The target is the DUF732 domain-containing protein of Mycolicibacter engbaekii.

Target sequence: MDPGYCGARQDPLDCVPYVGPTPPPPNRAEAAYLNNVRGHYPGDDATLLKIGRGTCIMLRGGTSTDYVVHDVAAHMKITAAAADQVVDAAIANICPELTVGADGVARPGR

Starting minibinder sequence: SEEDNEILLPWLKFVYKNLMRNEKKRVKEELKKAGLSGASEAEIEEIARKKFLEKYPDFIELWKEQRAIVKALKAAA

Backbone model:
């Protein structure tokens, strides 16, 4: 693909090919995450699931846990402590392979 | 709800920007190791975007669904 596939000023996400109609329903791990967060934080199940999935995607992509917590807090309009609990639930259930190092970055353990 | 959808779209855009920043950093390191550090930022971004599409199909599905929900809500208003 050449430079400017979607143009320089287009929203890059609008240029991404549509792969499928909907994301899959929650799996068993994601259902466990939902059980821990449902009713405790703002959002219906669909919202909380997207927050949990996106959290694990960012962490697996190398984003520090502190940065993710502040991002979740800002967007959900909750305290940093509450966002930390949401992120902890996502790690414990959806991406339990990740271990948070001394630098705050979550990495797969071996 | 409409309130939840107003939260989710900006949040997913932020997730995308964050993942792309990380991917561009990795592409720069790979090019440096290969002795190809003369690539422009536009070239680095295009390589990173191709790698993003390969690595994060689950994110792309979340984004497309959320965009469709928001578009449908705006059309109904």
């Amino acid at each position: 693909m050449d430079p400017g596939y979607c143009g320089a000023r287009q929203d890059p996400l609008d240029c991404v090919p549509y792969v499928g109609p909907t994301p899959p329903p929650p799996n068993r791990a994601e259902a466990a995450y939902l059980n821990n967060v449902r009713g405790h934080y703002p959002g219906d199940d669909a919202t909380l699931l997207k927050i949990g999935r996106g959290t694990c995607i960012m962490l697996r992509g190398g984003t520090s846990t502190d940065y993710v917590v502040h991002d979740v807090a800002a967007h959900m309009k909750i305290t940093a402590a509450a966002a930390d609990q949401v992120v902890d639930a996502a790690i414990a259930n959806i991406c339990p392979e990740l271990t948070v190092g001394a630098d705050g970055v979550a990495r797969p353990g071996r | 709800s409409e309130e939840d959808n107003e939260i989710l779209l900006p949040w997913l855009k932020f997730v995308y920007k964050n993942l792309m920043r990380n991917e561009k950093k990795r592409v720069k390191e790979e090019l440096k190791k290969a002795g190809l550090s003369g690539a422009s930022e536009a070239e680095i971004e295009e390589i990173a975007r191709k790698k993003f599409l390969e690595k994060y199909p689950d994110f792309i599905e979340l984004w497309k669904e959320q965009r469709a929900i928001v578009k449908a809500l705006k059309a109904a208003a």

All structures and effects described here come from computation, not experiment.

Trial 1 makes the substitutions L12→F, F14→W and K64→E in the starting binder, the initial working design. The variant is predicted to bind less tightly. Binder L12 has no steady target contact, but F14 lies against target Y67, D71 and H75, and binder K64 hydrogen-bonds to the backbone of target V16. A larger ring may fit poorly, and glutamate cannot donate that bond, although no reliable model of the variant confirms either idea.

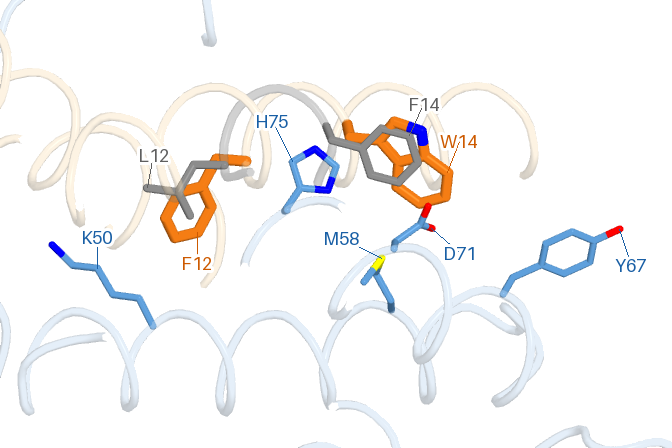
F14→W and L12→F near target Y67, D71 and H75, with old side chains gray, new ones orange and target residues blue. The close-ups each come from a single predicted structure, whose polar contacts are dashed; only those that persist from model to model count as bonds in the text.

Trial 2 sets S1→N, F59→I and R67→S against the working design: predicted binding is weaker. Binder S1 only grazes the target, whereas F59 rests on target L13 and I57, and binder R67 forms a salt bridge with target D14. The new contacts are uncertain, but losing the ring or the charge could be responsible.

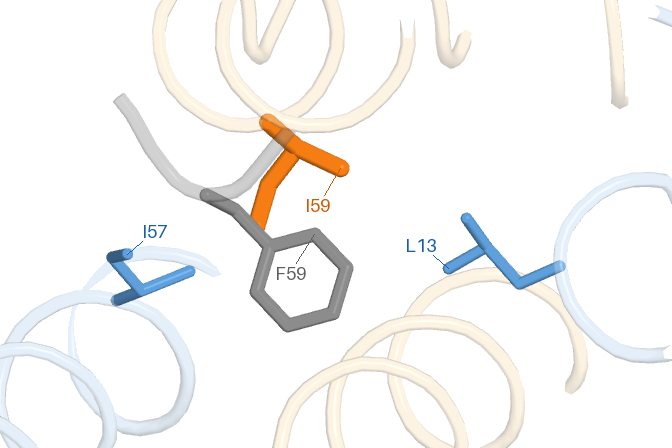
F59→I beside target L13 and I57.

In trial 3, L62→W and E65→V are expected to make the binder far inferior. Binder L62 touches target R53, while binder E65 meets target P23 and pairs with target K50. Valine cannot keep this salt bridge, and tryptophan may crowd the site.

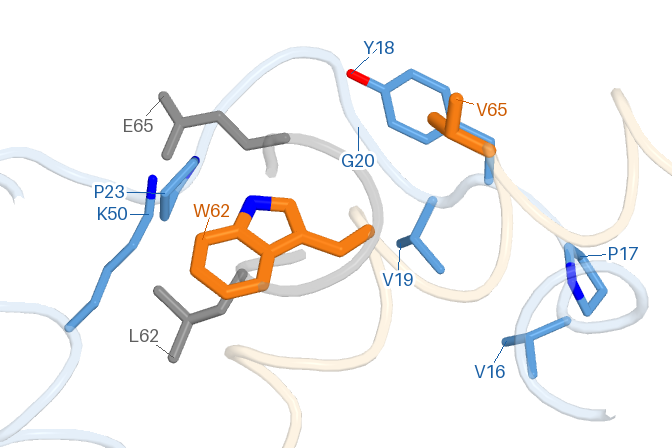
L62→W and E65→V, overlaid on the earlier pose, near target Y18, P23 and K50.

Following V15→N and N18→Y in trial 4, the complex is computed to be much less stable. Both original residues, in the binder's first helix, touch target M58, and N18 also hydrogen-bonds to target T63. A polar amide at position 15 probably suits methionine less well than valine does, and tyrosine may be too long to preserve the hydrogen bond.

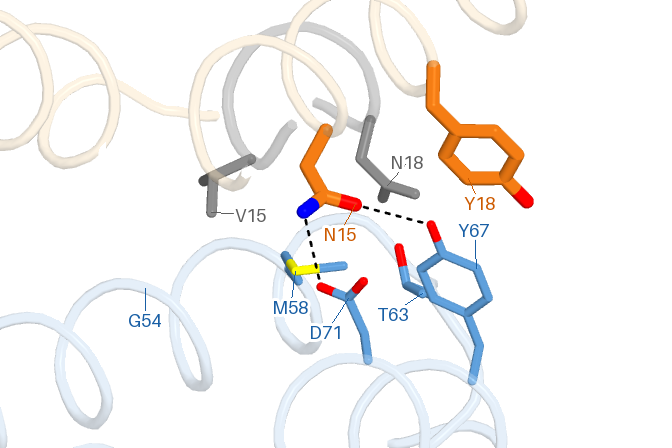
V15→N and N18→Y near target M58, T63 and Y67.

Trial 5 introduces N22→D and F59→L, and the prediction is looser binding. Binder N22 hydrogen-bonds to target T63 and the backbone of target G61, and aspartate lacks its donor group. Leucine keeps binder position 59 hydrophobic but reduces its size. The variant has no dependable pose, and the two effects cannot be separated.

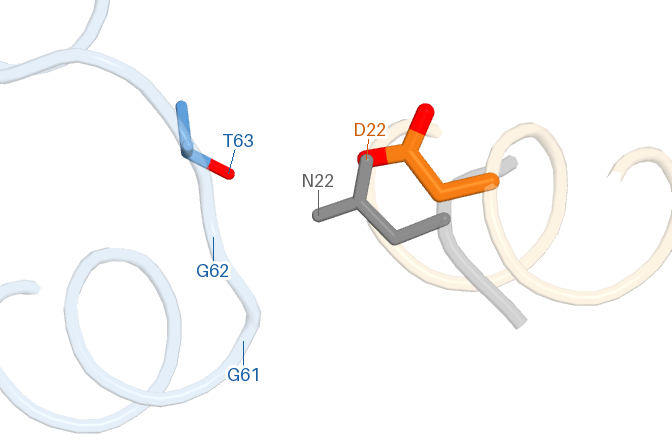
N22→D beside target G61, G62 and T63.

Following L8→E, F14→L and K64→Q in trial 6, the binder is predicted to bind about as tightly as the working design. Binder L8 lies against target T47, K50 and I51, whereas glutamate only brushes that lysine. Leucine at position 14 keeps target D71 but loses Y67 and H75, and binder D4 leaves target T47. In exchange, binder Q64 hydrogen-bonds to the target backbone at P17 and V19 instead of V16, and binder W11 and R21 gain hydrogen bonds. Gains and losses seem to cancel, and the working design stays unchanged.

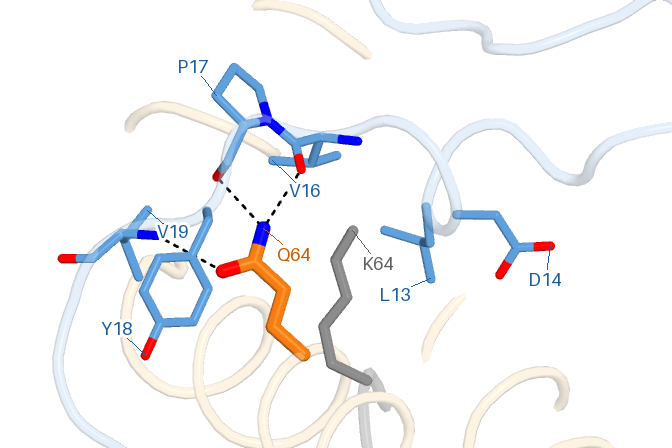
K64→Q near target V16, P17, Y18 and V19.

Trial 7 compares F14→P, K50→L and E65→D with the working design: modelled binding is far weaker. The binder's own K50 hardly reaches the target. Proline, however, removes the ring at position 14 and may distort the first helix, while the shorter aspartate may struggle to reach target K50.

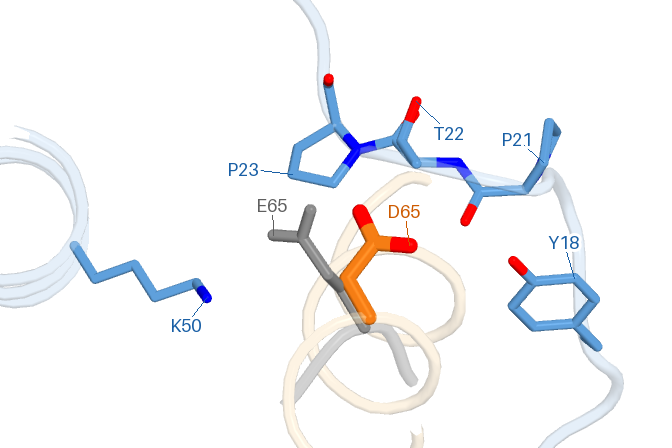
E65→D, overlaid on the earlier pose, near target P23 and K50.

In trial 8, F59→G alone makes the binder far inferior in predicted affinity. Glycine leaves no side chain to cover target L13 and I57, and it favors helices poorly. Position 59 clearly matters, whether through packing, the stability of the third helix, or both.

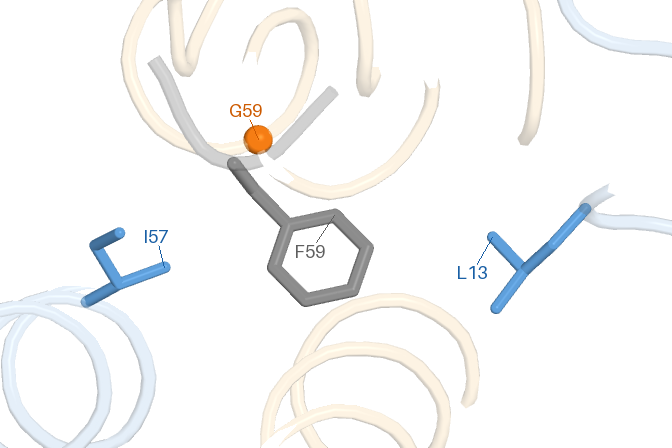
F59→G, overlaid on the earlier pose, beside target L13 and I57.

Following Y56→W, D58→Q and L62→A in trial 9, the modelled complex is less stable. Binder Y56, in a loop, and D58, in the third helix, both touch target I57. Their replacements may disturb that packing, and alanine may fall short of target R53, but the new arrangement is unresolved.

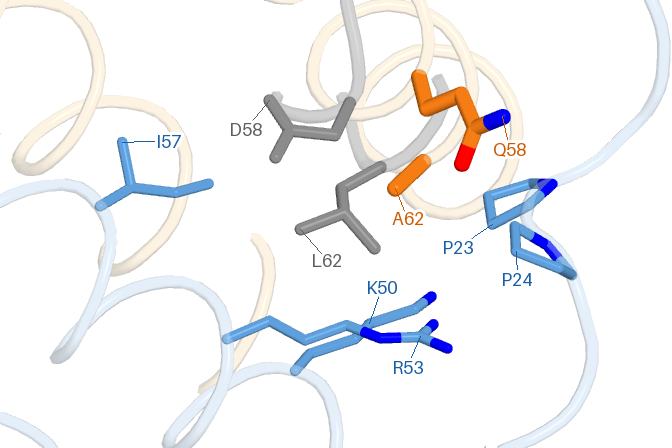
L62→A and D58→Q near target R53 and I57.

Trial 10 brings K50→R, F59→Q and Q66→E, and much looser binding is expected. Glutamine puts a polar group where phenylalanine covers hydrophobic target L13 and I57, a plausible penalty. Binder Q66 hydrogen-bonds to target K50. Glutamate could in principle pair with that lysine, so its share of the loss is unclear.

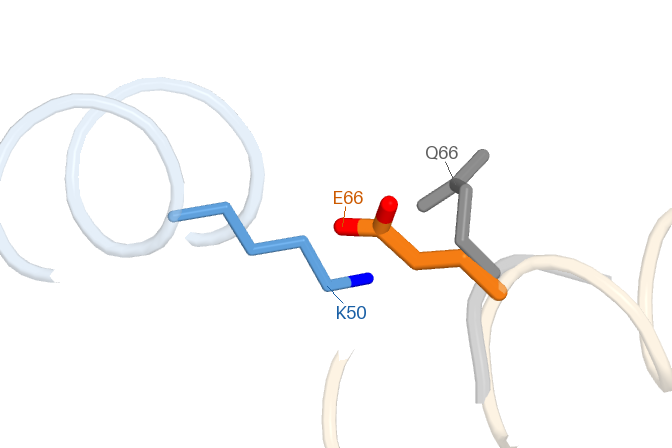
Q66→E, overlaid on the earlier pose, beside target K50.

Following E61→I in trial 11, the binder is predicted to bind more tightly. Both side chains reach from the third helix to target P23, but isoleucine presumably offers the nonpolar proline ring a better partner. Binder Q66 also gains packing against target K50. This variant becomes the working design.

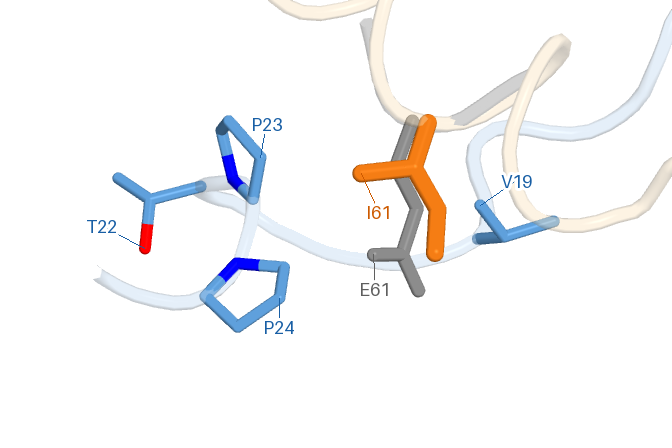
E61→I near target T22, P23 and P24.

Trial 12 tests Y16→V, R26→L and L62→P against the new working design: computed binding is far weaker. Binder Y16 covers target P12 and L13, binder R26 hydrogen-bonds to the backbone of target G61, and binder L62 meets target P23 and R53. Each substitution could hurt, since valine has less reach, leucine cannot form that bond, and proline tends to break helices.

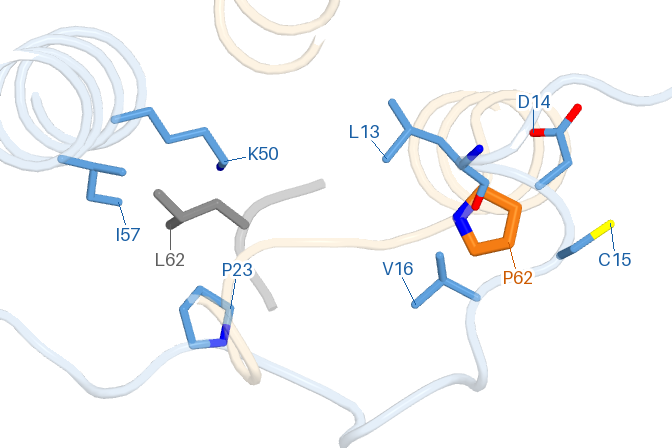
L62→P, overlaid on the earlier pose, near target P23, K50 and I57.

In trial 13, D4→I, F59→L and I61→E are expected to make the binder superior. Binder D4 hydrogen-bonds to target T47 and the backbone of target D44, but sits close to the latter's negative charge. Isoleucine removes this repulsion and nestles against target P42 and T47. Binder L59 keeps target I57 while losing L13, and the salt bridge to target D14 passes from binder R67 to K13. Binder K64 loses its backbone hydrogen bond.

Because I61→E undoes a favorable substitution and F59→L reduces contact, D4→I is the likeliest source of the gain, though no variant isolates it. All three are carried forward.

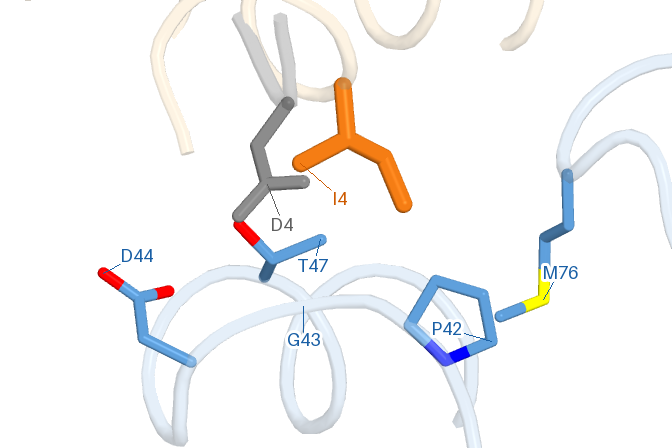
D4→I near target P42, D44 and T47.

Following S37→G and K64→H in trial 14, the complex is predicted to be more stable. Binder position 37 lies in a loop, with no steady target contact before or after. Where binder K64 only leans on target V16, histidine lies against target L13 and Y18 and hydrogen-bonds to the backbone of target P12. A ring with polar nitrogens seems well suited to this target loop. Binder R67 also gains a bond to the backbone of target L13, although binder L19 leaves target I57. Both substitutions join the working design.

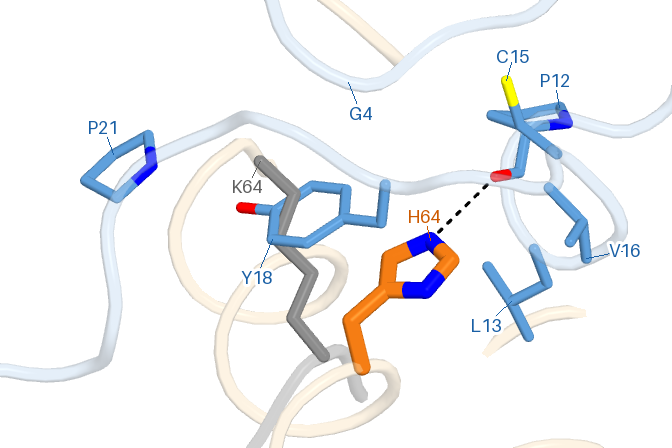
K64→H near target P12, L13 and Y18.

Trial 15 makes W11→H and Q66→E, and the prediction is much looser binding. Binder W11 spans target I51, G54, M58, V72 and H75 and hydrogen-bonds to target D71. Histidine is probably too small and polar to fill this site. Yet Q66→E, which alters a contact with target K50, has now accompanied two large losses, so the blame cannot be assigned.

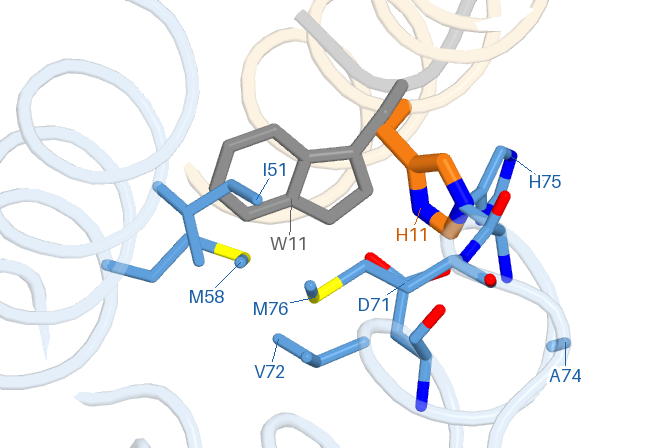
W11→H, overlaid on the earlier pose, near target I51, M58, D71 and H75.

Following I7→A, N18→H and W63→F in trial 16, the binder is predicted to bind more tightly. Binder H18 preserves the hydrogen bond to target T63, adds one to target Y67, and lays its ring against target M58 and Y67. The other substitutions give up contact: binder A7 merely skims target H75 and M76, and binder F63 stays on target L13 without tryptophan's bond to its backbone. Binder K13 also loses its salt bridge, and L19 and N22 lose contacts with target G61. The histidine may outweigh these losses, but it is not tested alone. All three are kept.

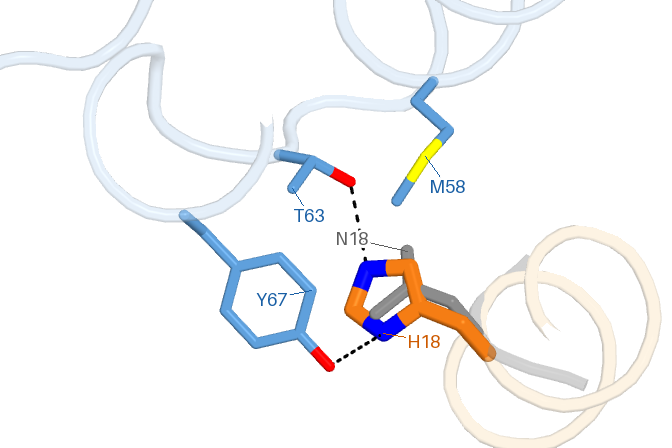
N18→H beside target M58, T63 and Y67.

The best design overall comes from trial 16 and is predicted to bind far better than the starting binder. It carries D4→I, I7→A, N18→H, S37→G, F59→L, W63→F and K64→H.

Final sequence: SEEINEALLPWLKFVYKHLMRNEKKRVKEELKKAGLGGASEAEIEEIARKKFLEKYPDLIELFHEQRAIVKALKAAA

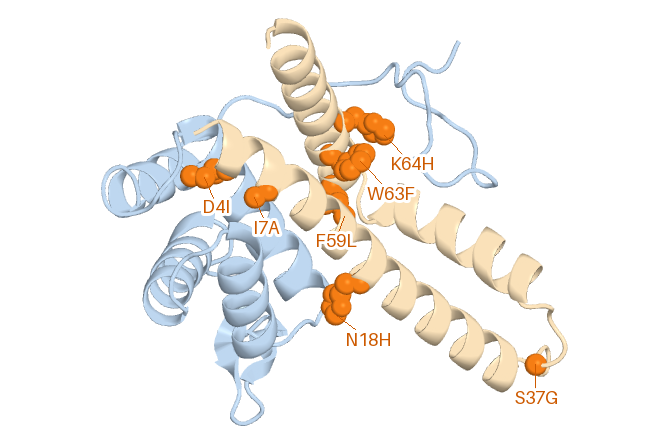
The final complex, with the target pale blue, the binder pale orange and side chains that differ from the start as orange spheres.

The predictions favor a binder that grips this target mainly with its first and third helices, although most preferences are inferred from combined substitutions. In the first helix, they favor a hydrophobic residue over an acid at position 4, near target D44, and tryptophan at 11, among target I51, V72 and H75. A small nonpolar residue at 15 suits target M58, tyrosine at 16 covers target P12 and L13, and histidine at 18 bonds to target T63 and Y67.

In the third helix, they favor leucine or phenylalanine at 59, against target I57, and leucine at 62, against target R53. An aromatic ring at 63 and histidine at 64 engage the loop around target L13, while glutamate at 65 and glutamine at 66 meet target K50. Isoleucine at 61 helps in isolation, though the best design lacks it. The predictions argue against glycine at 59 and, less directly, against polar residues at 15 or 59, a smaller ring at 11, replacing binder E65 or Q66, and proline within either helix.